# Designing a minibinder for a Microgenomates LAGLIDADG homing endonuclease

The surface of this homing endonuclease LAGLIDADG domain-containing protein, from the Microgenomates group, mixes greasy side chains with lysines and arginines across helices and strands. A binder has to cover the nonpolar patches while leaving nearby charges and backbone groups with partners, whether protein or water.

Target sequence: MRTISRKDLSREKLGFFLAGFVEGEGSFNVSLRRKADYKVSWQVVMSFNVSQKDPTLLYLLQKELGCGIIKVRKIDNLYSYDTTNPKDIIQKVIPYFQKYPVISISKQKNFAIFCAIAQLMDKGEHRNLIGLRKIIELRETINEGKGRTRKYGIKDVFST

Starting binder, 64 residues: MRRRRRRRGDDDDDEDYYYEEFDPEALEEFLRFFDERGSDLDPEEVYRNSHRFLREFLDELRRR

Co-folded model of the target and the binder:
Amino acid sequence: MRTISRKDLSREKLGFFLAGFVEGEGSFNVSLRRKADYKVSWQVVMSFNVSQKDPTLLYLLQKELGCGIIKVRKIDNLYSYDTTNPKDIIQKVIPYFQKYPVISISKQKNFAIFCAIAQLMDKGEHRNLIGLRKIIELRETINEGKGRTRKYGIKDVFST
Amino acid sequence: MRRRRRRRGDDDDDEDYYYEEFDPEALEEFLRFFDERGSDLDPEEVYRNSHRFLREFLDELRRR
Repeated sequence: MRTISRKDLSREKLGFFLAGFVEGEGSFNVSLRRKADYKVSWQVVMSFNVSQKDPTLLYLLQKELGCGIIKVRKIDNLYSYDTTNPKDIIQKVIPYFQKYPVISISKQKNFAIFCAIAQLMDKGEHRNLIGLRKIIELRETINEGKGRTRKYGIKDVFST
Repeated sequence: MRRRRRRRGDDDDDEDYYYEEFDPEALEEFLRFFDERGSDLDPEEVYRNSHRFLREFLDELRRR
């Protein structure tokens, strides 16, 4: 006798479906923003983003994760799913893709770095210079320095 | 159909973006399609063919 329903089987396959989609189209990002009134003068921003011309899978992703927003760029109607809330990233995004992991070695490595930074931020390590340096050094290794255009790096944060 | 402006963080520009709310009918049709067409596929096949699966759904939707 089966111990799980057909709906439960479909949901597990849906998780692997979304992982495959995210392998090709998704991005786990760590960005820096200048914040002069912060103690360390920099804000670390983690995000998970997927862009598509058709929103169907973005709505699915939003429903399955239970978080994130969907916005549409007016100039070309490109849809974007974005999650930037730190609690949603830690409690919803990361556990989902730990359960349904991306397969390629490079994407596994990038996701592991993203998770390591999330753990440091959850402990408040981004609020002091020692922890901030660790986070930025890890960030420099995401996509081996490729991917989204980086405006700031370690030398912009730690002059000398 | 339903659109509304949202306040965003410190760098948002409402003229460049708009937000759409969840469309339950389109998503439910996809989930039914996935259940029907994906029931015999193993997880690795689903993973490797996710873009093709989406394309087939959108093509089927247009034929209706």

All structures and outcomes here come from a prediction model, and none is measured. The starting binder has no reliable placement on the target. Each round makes one or two swaps in the parent, the best design up to that point.

## Round 1: V46I

The model's output for V46I is improved binding, and this variant becomes the parent. The binder now settles into a definite pose, with Ile46, in its second helix, against the target's Lys13 and Phe17. The extra carbon plausibly helps fill the space between the aromatic ring and the lysine's aliphatic stem.

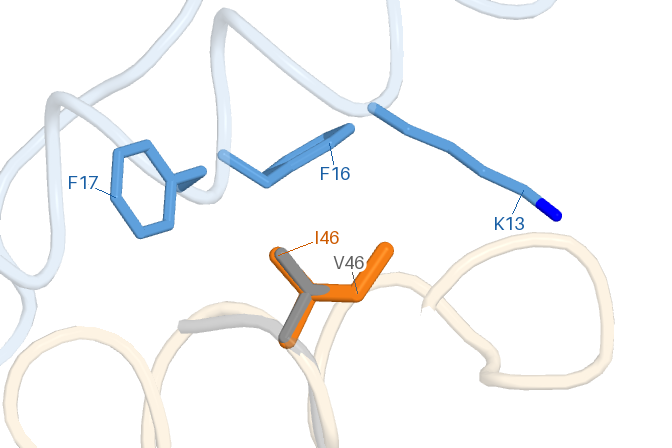
V46I near target Lys13, Phe16 and Phe17, with the old side chain gray, the new one orange and target residues blue. Only one of the repeated predictions is pictured each time, with dashes for its possible hydrogen bonds; only those that persist from model to model count as bonds in the text.

## Round 2: P43L and H51N

Think of P43L with H51N as a predicted downgrade, so the parent stays. Both sit in the binder's second helix. Leu43 keeps proline's contact with target Phe16 and adds Lys13, while Asn51 grazes target Phe21 and Glu25, where histidine had no lasting partner.

Farther away, hydrogen bonds form to target Tyr79 and the Phe17 backbone, but binder Glu20 loses its backbone pairing with target Ile70, and binder Asp23 leaves target Tyr59. Those losses may outweigh the gains, though neither swap is isolated.

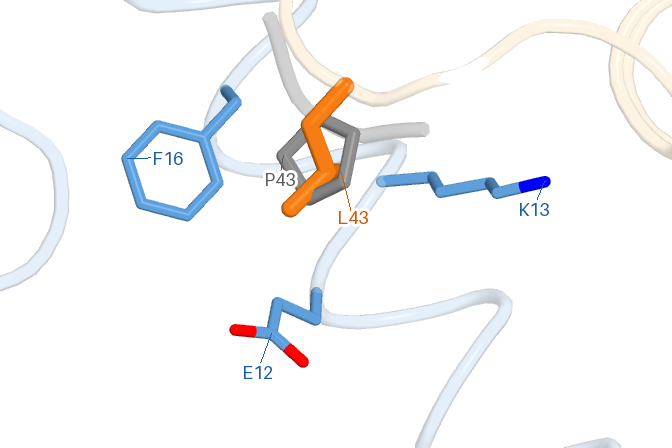
P43L near target Glu12, Lys13 and Phe16.

## Round 3: Y18H and H51N

The bottom line on Y18H with H51N is poorer predicted binding, and both are dropped. The model can no longer place the binder reliably. In the parent, Tyr18 in the binder's strand pairs its backbone with target Val72 and rests against Val72 and Lys74. Smaller, more polar histidine may support that pairing less well, but H51N could also contribute.

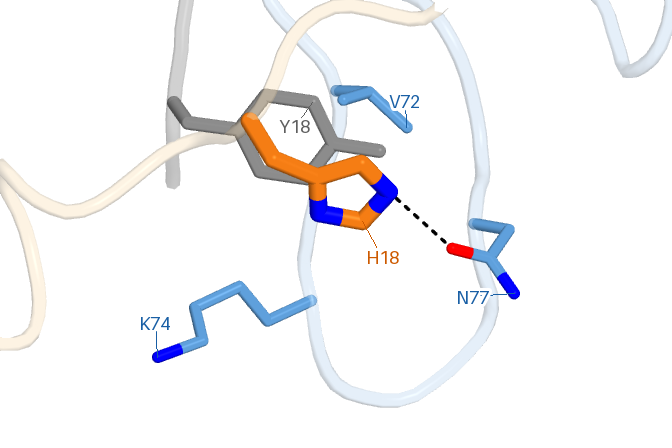
Y18H near target Val72, Lys74 and Asn77.

## Round 4: E20V and L27V

E20V and L27V likely make a better binder than the parent, and both carry forward. Just past the binder's strand, Val20 gives up glutamate's hydrogen bond to target Tyr59. It keeps the backbone pairing with Ile70 and the packing against Tyr59, Ile70 and Tyr79, and adds Lys71 and Val72. A branched, nonpolar residue seems to suit this largely hydrophobic spot.

In the binder's first helix, Val27 stays on target Leu60 and trades leucine's contact with Lys63 for Tyr59. Either swap, or both, could supply the gain.

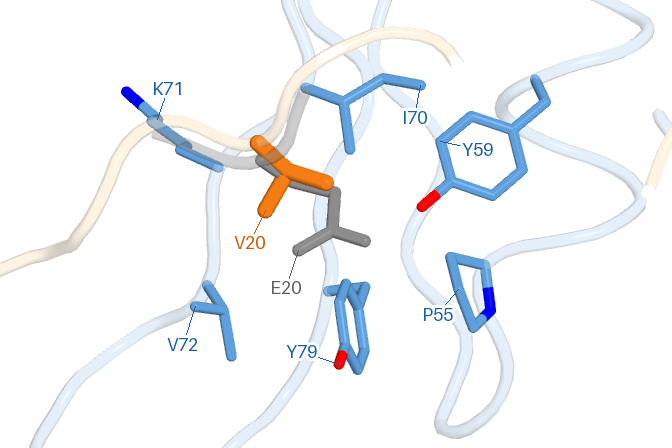
E20V near target Tyr59, Ile70, Lys71, Val72 and Tyr79.

## Round 5: P43S and F53T

With P43S and F53T in place, predicted binding is far weaker than for the parent, which stays. No dependable pose remains. In the parent's second helix, Pro43 covers target Phe16 and Phe53 meets target Phe17. Small hydroxyl-bearing residues probably leave those rings poorly covered, although the cost cannot be divided between them.

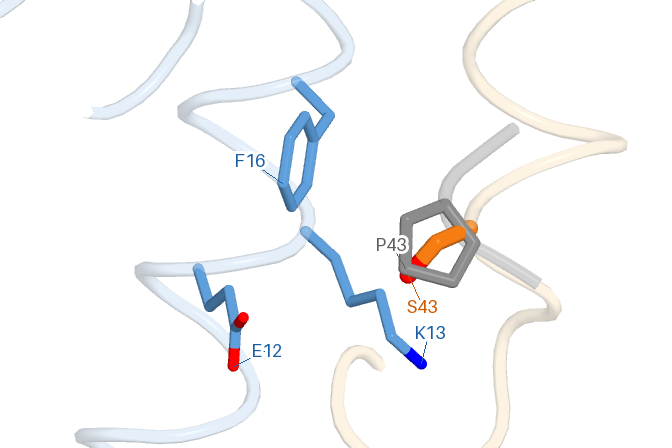
P43S near target Glu12, Lys13 and Phe16.

## Round 6: R7P and F34L

The model returns impaired binding for R7P with F34L, and neither is kept. In the binder's N-terminal loop, Arg7 only brushes target Arg148, and proline finds no lasting partner. In the first helix, Phe34 spans target Lys13, Leu14 and Phe17, whereas leucine reaches only Phe17.

Binder Asp35 gains a salt bridge to target Arg6, but binder Leu41 loses its backbone hydrogen bond to target Lys13, and packing on target Lys71 and Leu57 thins. Losing the ring is the likelier cause, though this pair cannot establish it.

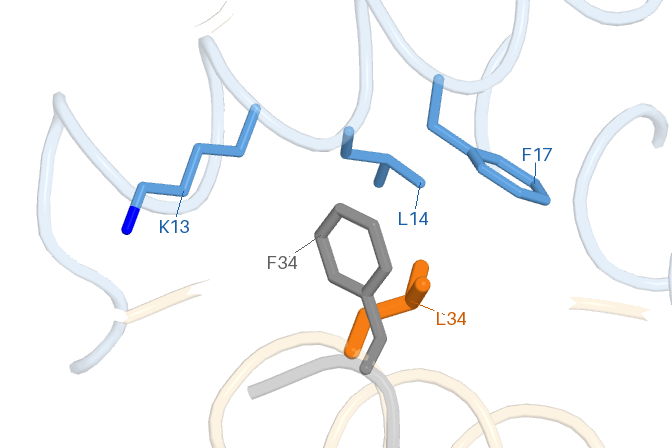
F34L near target Lys13, Leu14 and Phe17.

## Round 7: V27R and Y47F

Count V27R with Y47F as a large predicted downgrade, leaving the parent unchanged. The pose becomes uncertain. Arginine brings a long, charged chain to where binder Val27 meets target Tyr59 and Leu60.

Tyr47, in the binder's second helix, lies against target Ala19, Gly20, Glu23, Val102 and Ile103, and hydrogen-bonds to Glu23 and the Ile103 backbone. Phenylalanine lacks the hydroxyl for such bonds. Either change could plausibly unseat the binder.

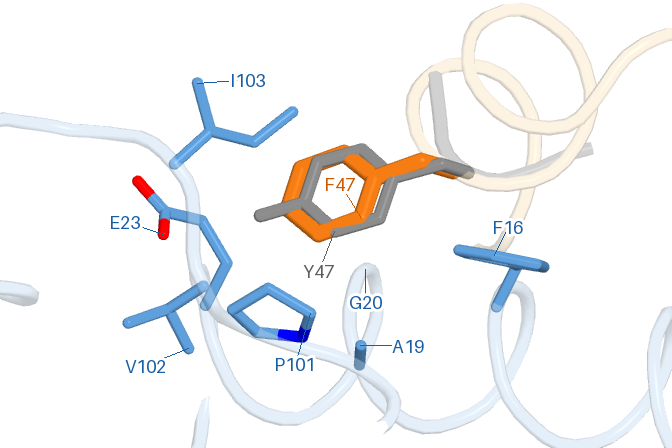
Y47F near target Ala19, Gly20, Glu23, Val102 and Ile103.

## Round 8: R7Q

For R7Q, the upshot is essentially unaffected binding in the model, so the parent keeps arginine. Binder Gln7 skims target Thr149 much as arginine skimmed Arg148. This loop position appears too peripheral for its charge to matter much.

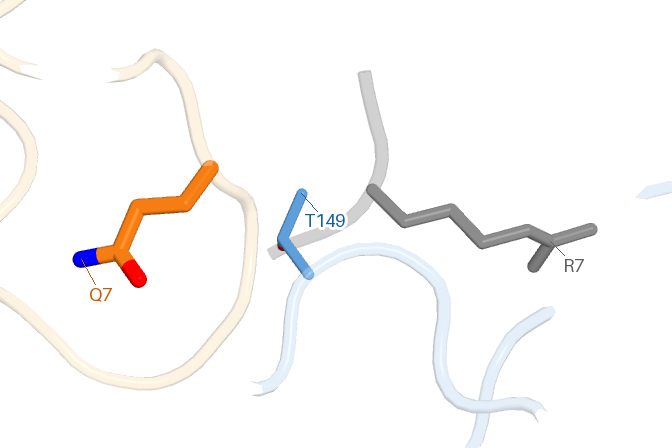
R7Q near target Thr149, with the old binder laid onto the new pose.

## Round 9: Y17F and Y47Q

Y17F and Y47Q together are expected to bind better than the parent, and both are adopted. In the binder's strand, Phe17 touches target Lys71, Val72 and Arg73 just as tyrosine did, so the hydroxyl looks dispensable.

Binder Gln47 gives up tyrosine's hydrogen bonds and much of its packing. It stays against target Ile103, picks up Phe16 and hydrogen-bonds to the Pro101 backbone. A flexible amide may fit beside this target loop more easily, but the contacts do not clearly explain the gain or assign it to one swap.

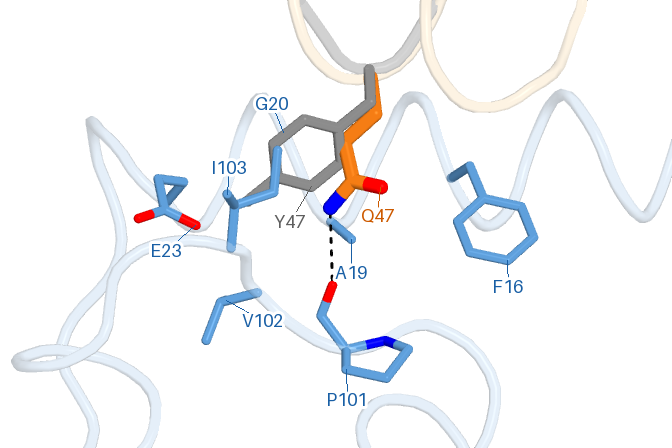
Y47Q near target Phe16, Glu23, Pro101 and Ile103.

## Round 10: D23P

With D23P in place, modelled binding is weaker than for the parent, and the swap is discarded. Asp23, in the loop before the binder's first helix, touches target Tyr59, and proline does not. Binder Val20 also loses Tyr59, along with its packing and backbone pairing with target Ile70. Proline's rigid backbone probably reshapes the loop and pulls Val20 out of position.

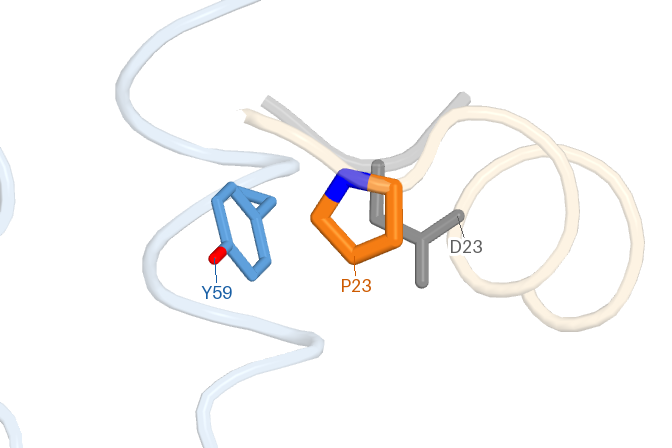
D23P near target Tyr59.

## Round 11: G38T

The model reports improved binding for G38T, which joins the parent. At the end of the binder's first helix, threonine makes the same backbone hydrogen bond to target Lys13 as glycine. Binder Ser50 shifts its hydrogen bonding from the backbone of target Gly20 and Phe21 to that of Phe17. No new threonine contact explains the gain, which may come from a less flexible helix end.

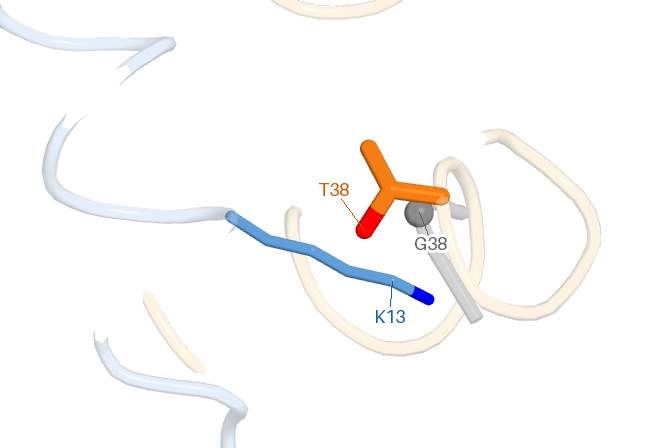
G38T near target Lys13.

## Round 12: F34L

Think of F34L alone as a large predicted downgrade, so phenylalanine stays. Binder Phe34 now reaches target Leu9, Lys13, Leu14 and Phe17, but leucine holds only Leu14 and Phe17. Binder Ser39 and Leu41 lose their backbone hydrogen bonds to target Lys13, and binder Ala26 leaves target Tyr59.

New contacts, including a salt bridge from binder Asp35 to target Lys13, do not compensate. The broad ring seems both to fill this patch and to position Lys13 for the binder's loop, consistent with round 6.

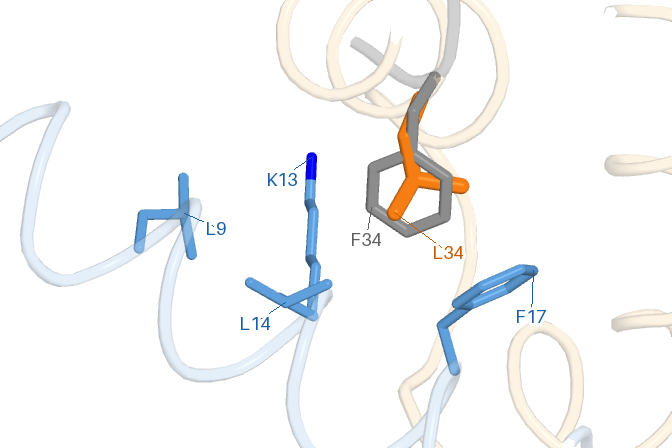
F34L near target Leu9, Lys13, Leu14 and Phe17.

## Round 13: F22N and H51N

The bottom line on F22N with H51N is about the same predicted binding, and the parent stands. In the binder's loop, Phe22 rests on target Tyr59 and Lys63. Asparagine loses Lys63 but stays on Tyr59 and hydrogen-bonds to its backbone and to Gln62, apparently an even trade.

Binder Asn51 only grazes target Glu25, and binder Ser50 slips off target Phe21. That H51N is tolerated here hints that its partners drove the losses in rounds 2 and 3, though the parent has since changed.

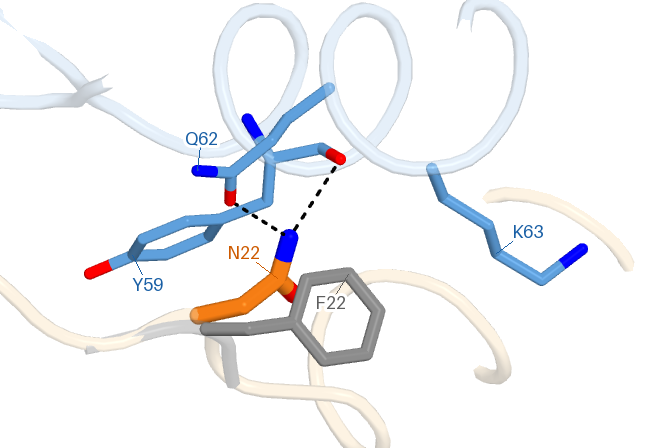
F22N near target Tyr59, Gln62 and Lys63.

## Round 14: Y18Q and Q47V

Y18Q and Q47V likely give a poorer binder than the parent, and both are set aside. Binder Gln18 keeps the backbone pairing with target Val72 and the contact with Lys74, but no longer covers Val72. Binder Val47 still meets target Phe16 and Ile103, yet its side chain cannot hydrogen-bond to Pro101. Nearby, binder Ser50 loses its bond to the target Phe17 backbone and its contact with Phe21. Either swap could account for the decline.

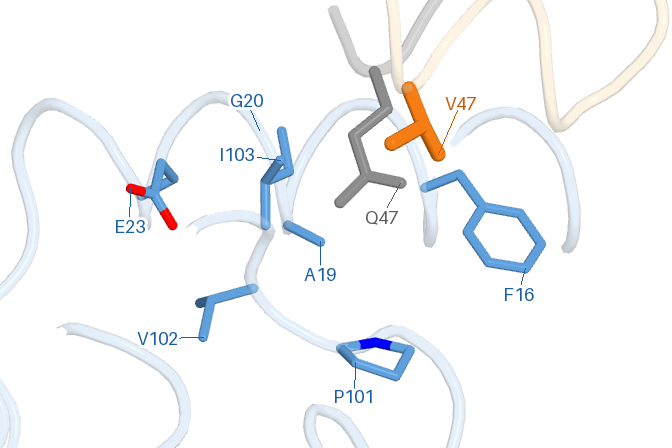
Q47V near target Phe16, Pro101 and Ile103.

## Round 15: R3P and F22N

With R3P and F22N in place, computed binding roughly matches the parent's, and neither is adopted. Position 3 in the binder's N-terminal loop has no lasting target contact as either residue. Binder Asn22 again exchanges target Lys63 for hydrogen bonds to Gln62 and the Tyr59 backbone, supporting the idea that this position accepts either chemistry.

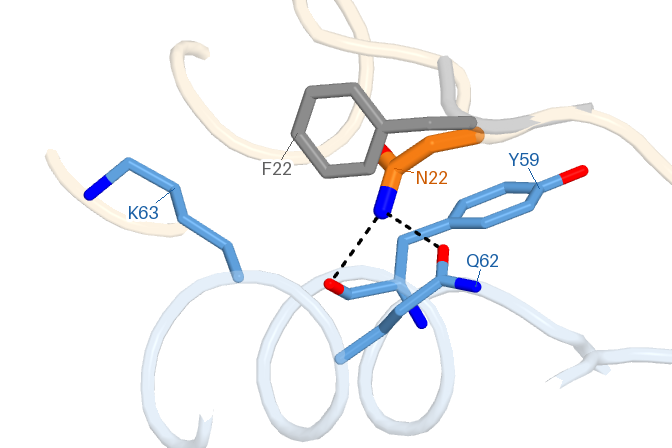
F22N near target Tyr59, Gln62 and Lys63.

## Round 16: I46W

The model's output for I46W is severely impaired binding, so isoleucine stays. Binder Trp46 touches target Phe17 but loses Lys13, and binder Ser50 loses its hydrogen bond to the target Phe17 backbone. The indole is probably too bulky to let the helix sit properly. Together with round 1, this suggests a narrow size preference, with isoleucine fitting better than valine or tryptophan.

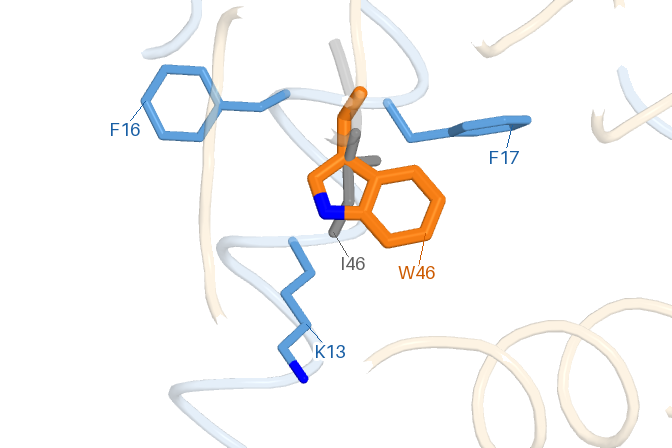
I46W near target Lys13, Phe16 and Phe17.

## The resulting design

The best design is the round 11 variant, carrying Y17F, E20V, L27V, G38T, V46I and Y47Q. It has a confidently modelled interface and is predicted to bind far better than the start.

Final binder: MRRRRRRRGDDDDDEDFYYVEFDPEAVEEFLRFFDERTSDLDPEEIQRNSHRFLREFLDELRRR

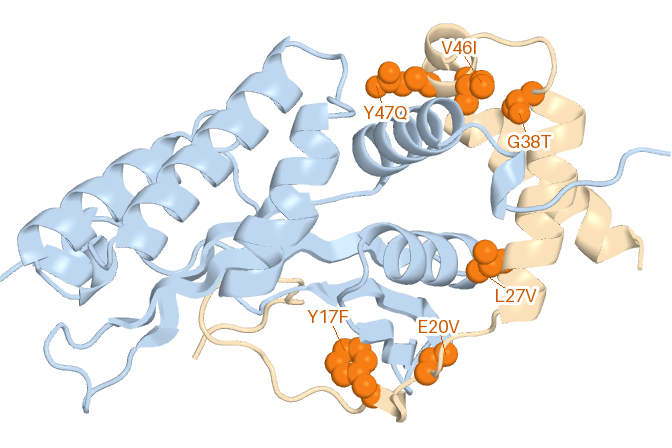
The final complex, with the target pale blue, the binder pale orange and side chains that differ from the start as orange spheres.

## What this target wants

The predictions favor closely fitted nonpolar cover for the target helix bearing Lys13, Leu14, Phe16 and Phe17. The clearest preferences are phenylalanine at binder position 34 and isoleucine at 46, supported by Pro43, Phe53 and Phe30. Backbone groups of binder residues 38, 39 and 41 hold target Lys13, and threonine is preferred over glycine at 38. At 47, the evidence from paired swaps points to a polar side chain that can reach the target backbone around Pro101.

The favored designs also pair binder Tyr18 and Val20 with the backbone of target Val72 and Ile70. An aromatic at 18 and small branched residues at 20 and 27 appear suitable, though none is tested alone. Acidic binder residues 10, 11, 12 and 15 form modelled salt bridges to target Arg139, Lys151, Arg33 and Arg73, but their importance is untested.

Binder positions 3, 7, 22 and 51 look tolerant of the swaps that left predicted binding level. The predictions argue against leucine at 34, tryptophan at 46 and proline at 23, and less directly against arginine at 27 or small polar residues at 43 and 53.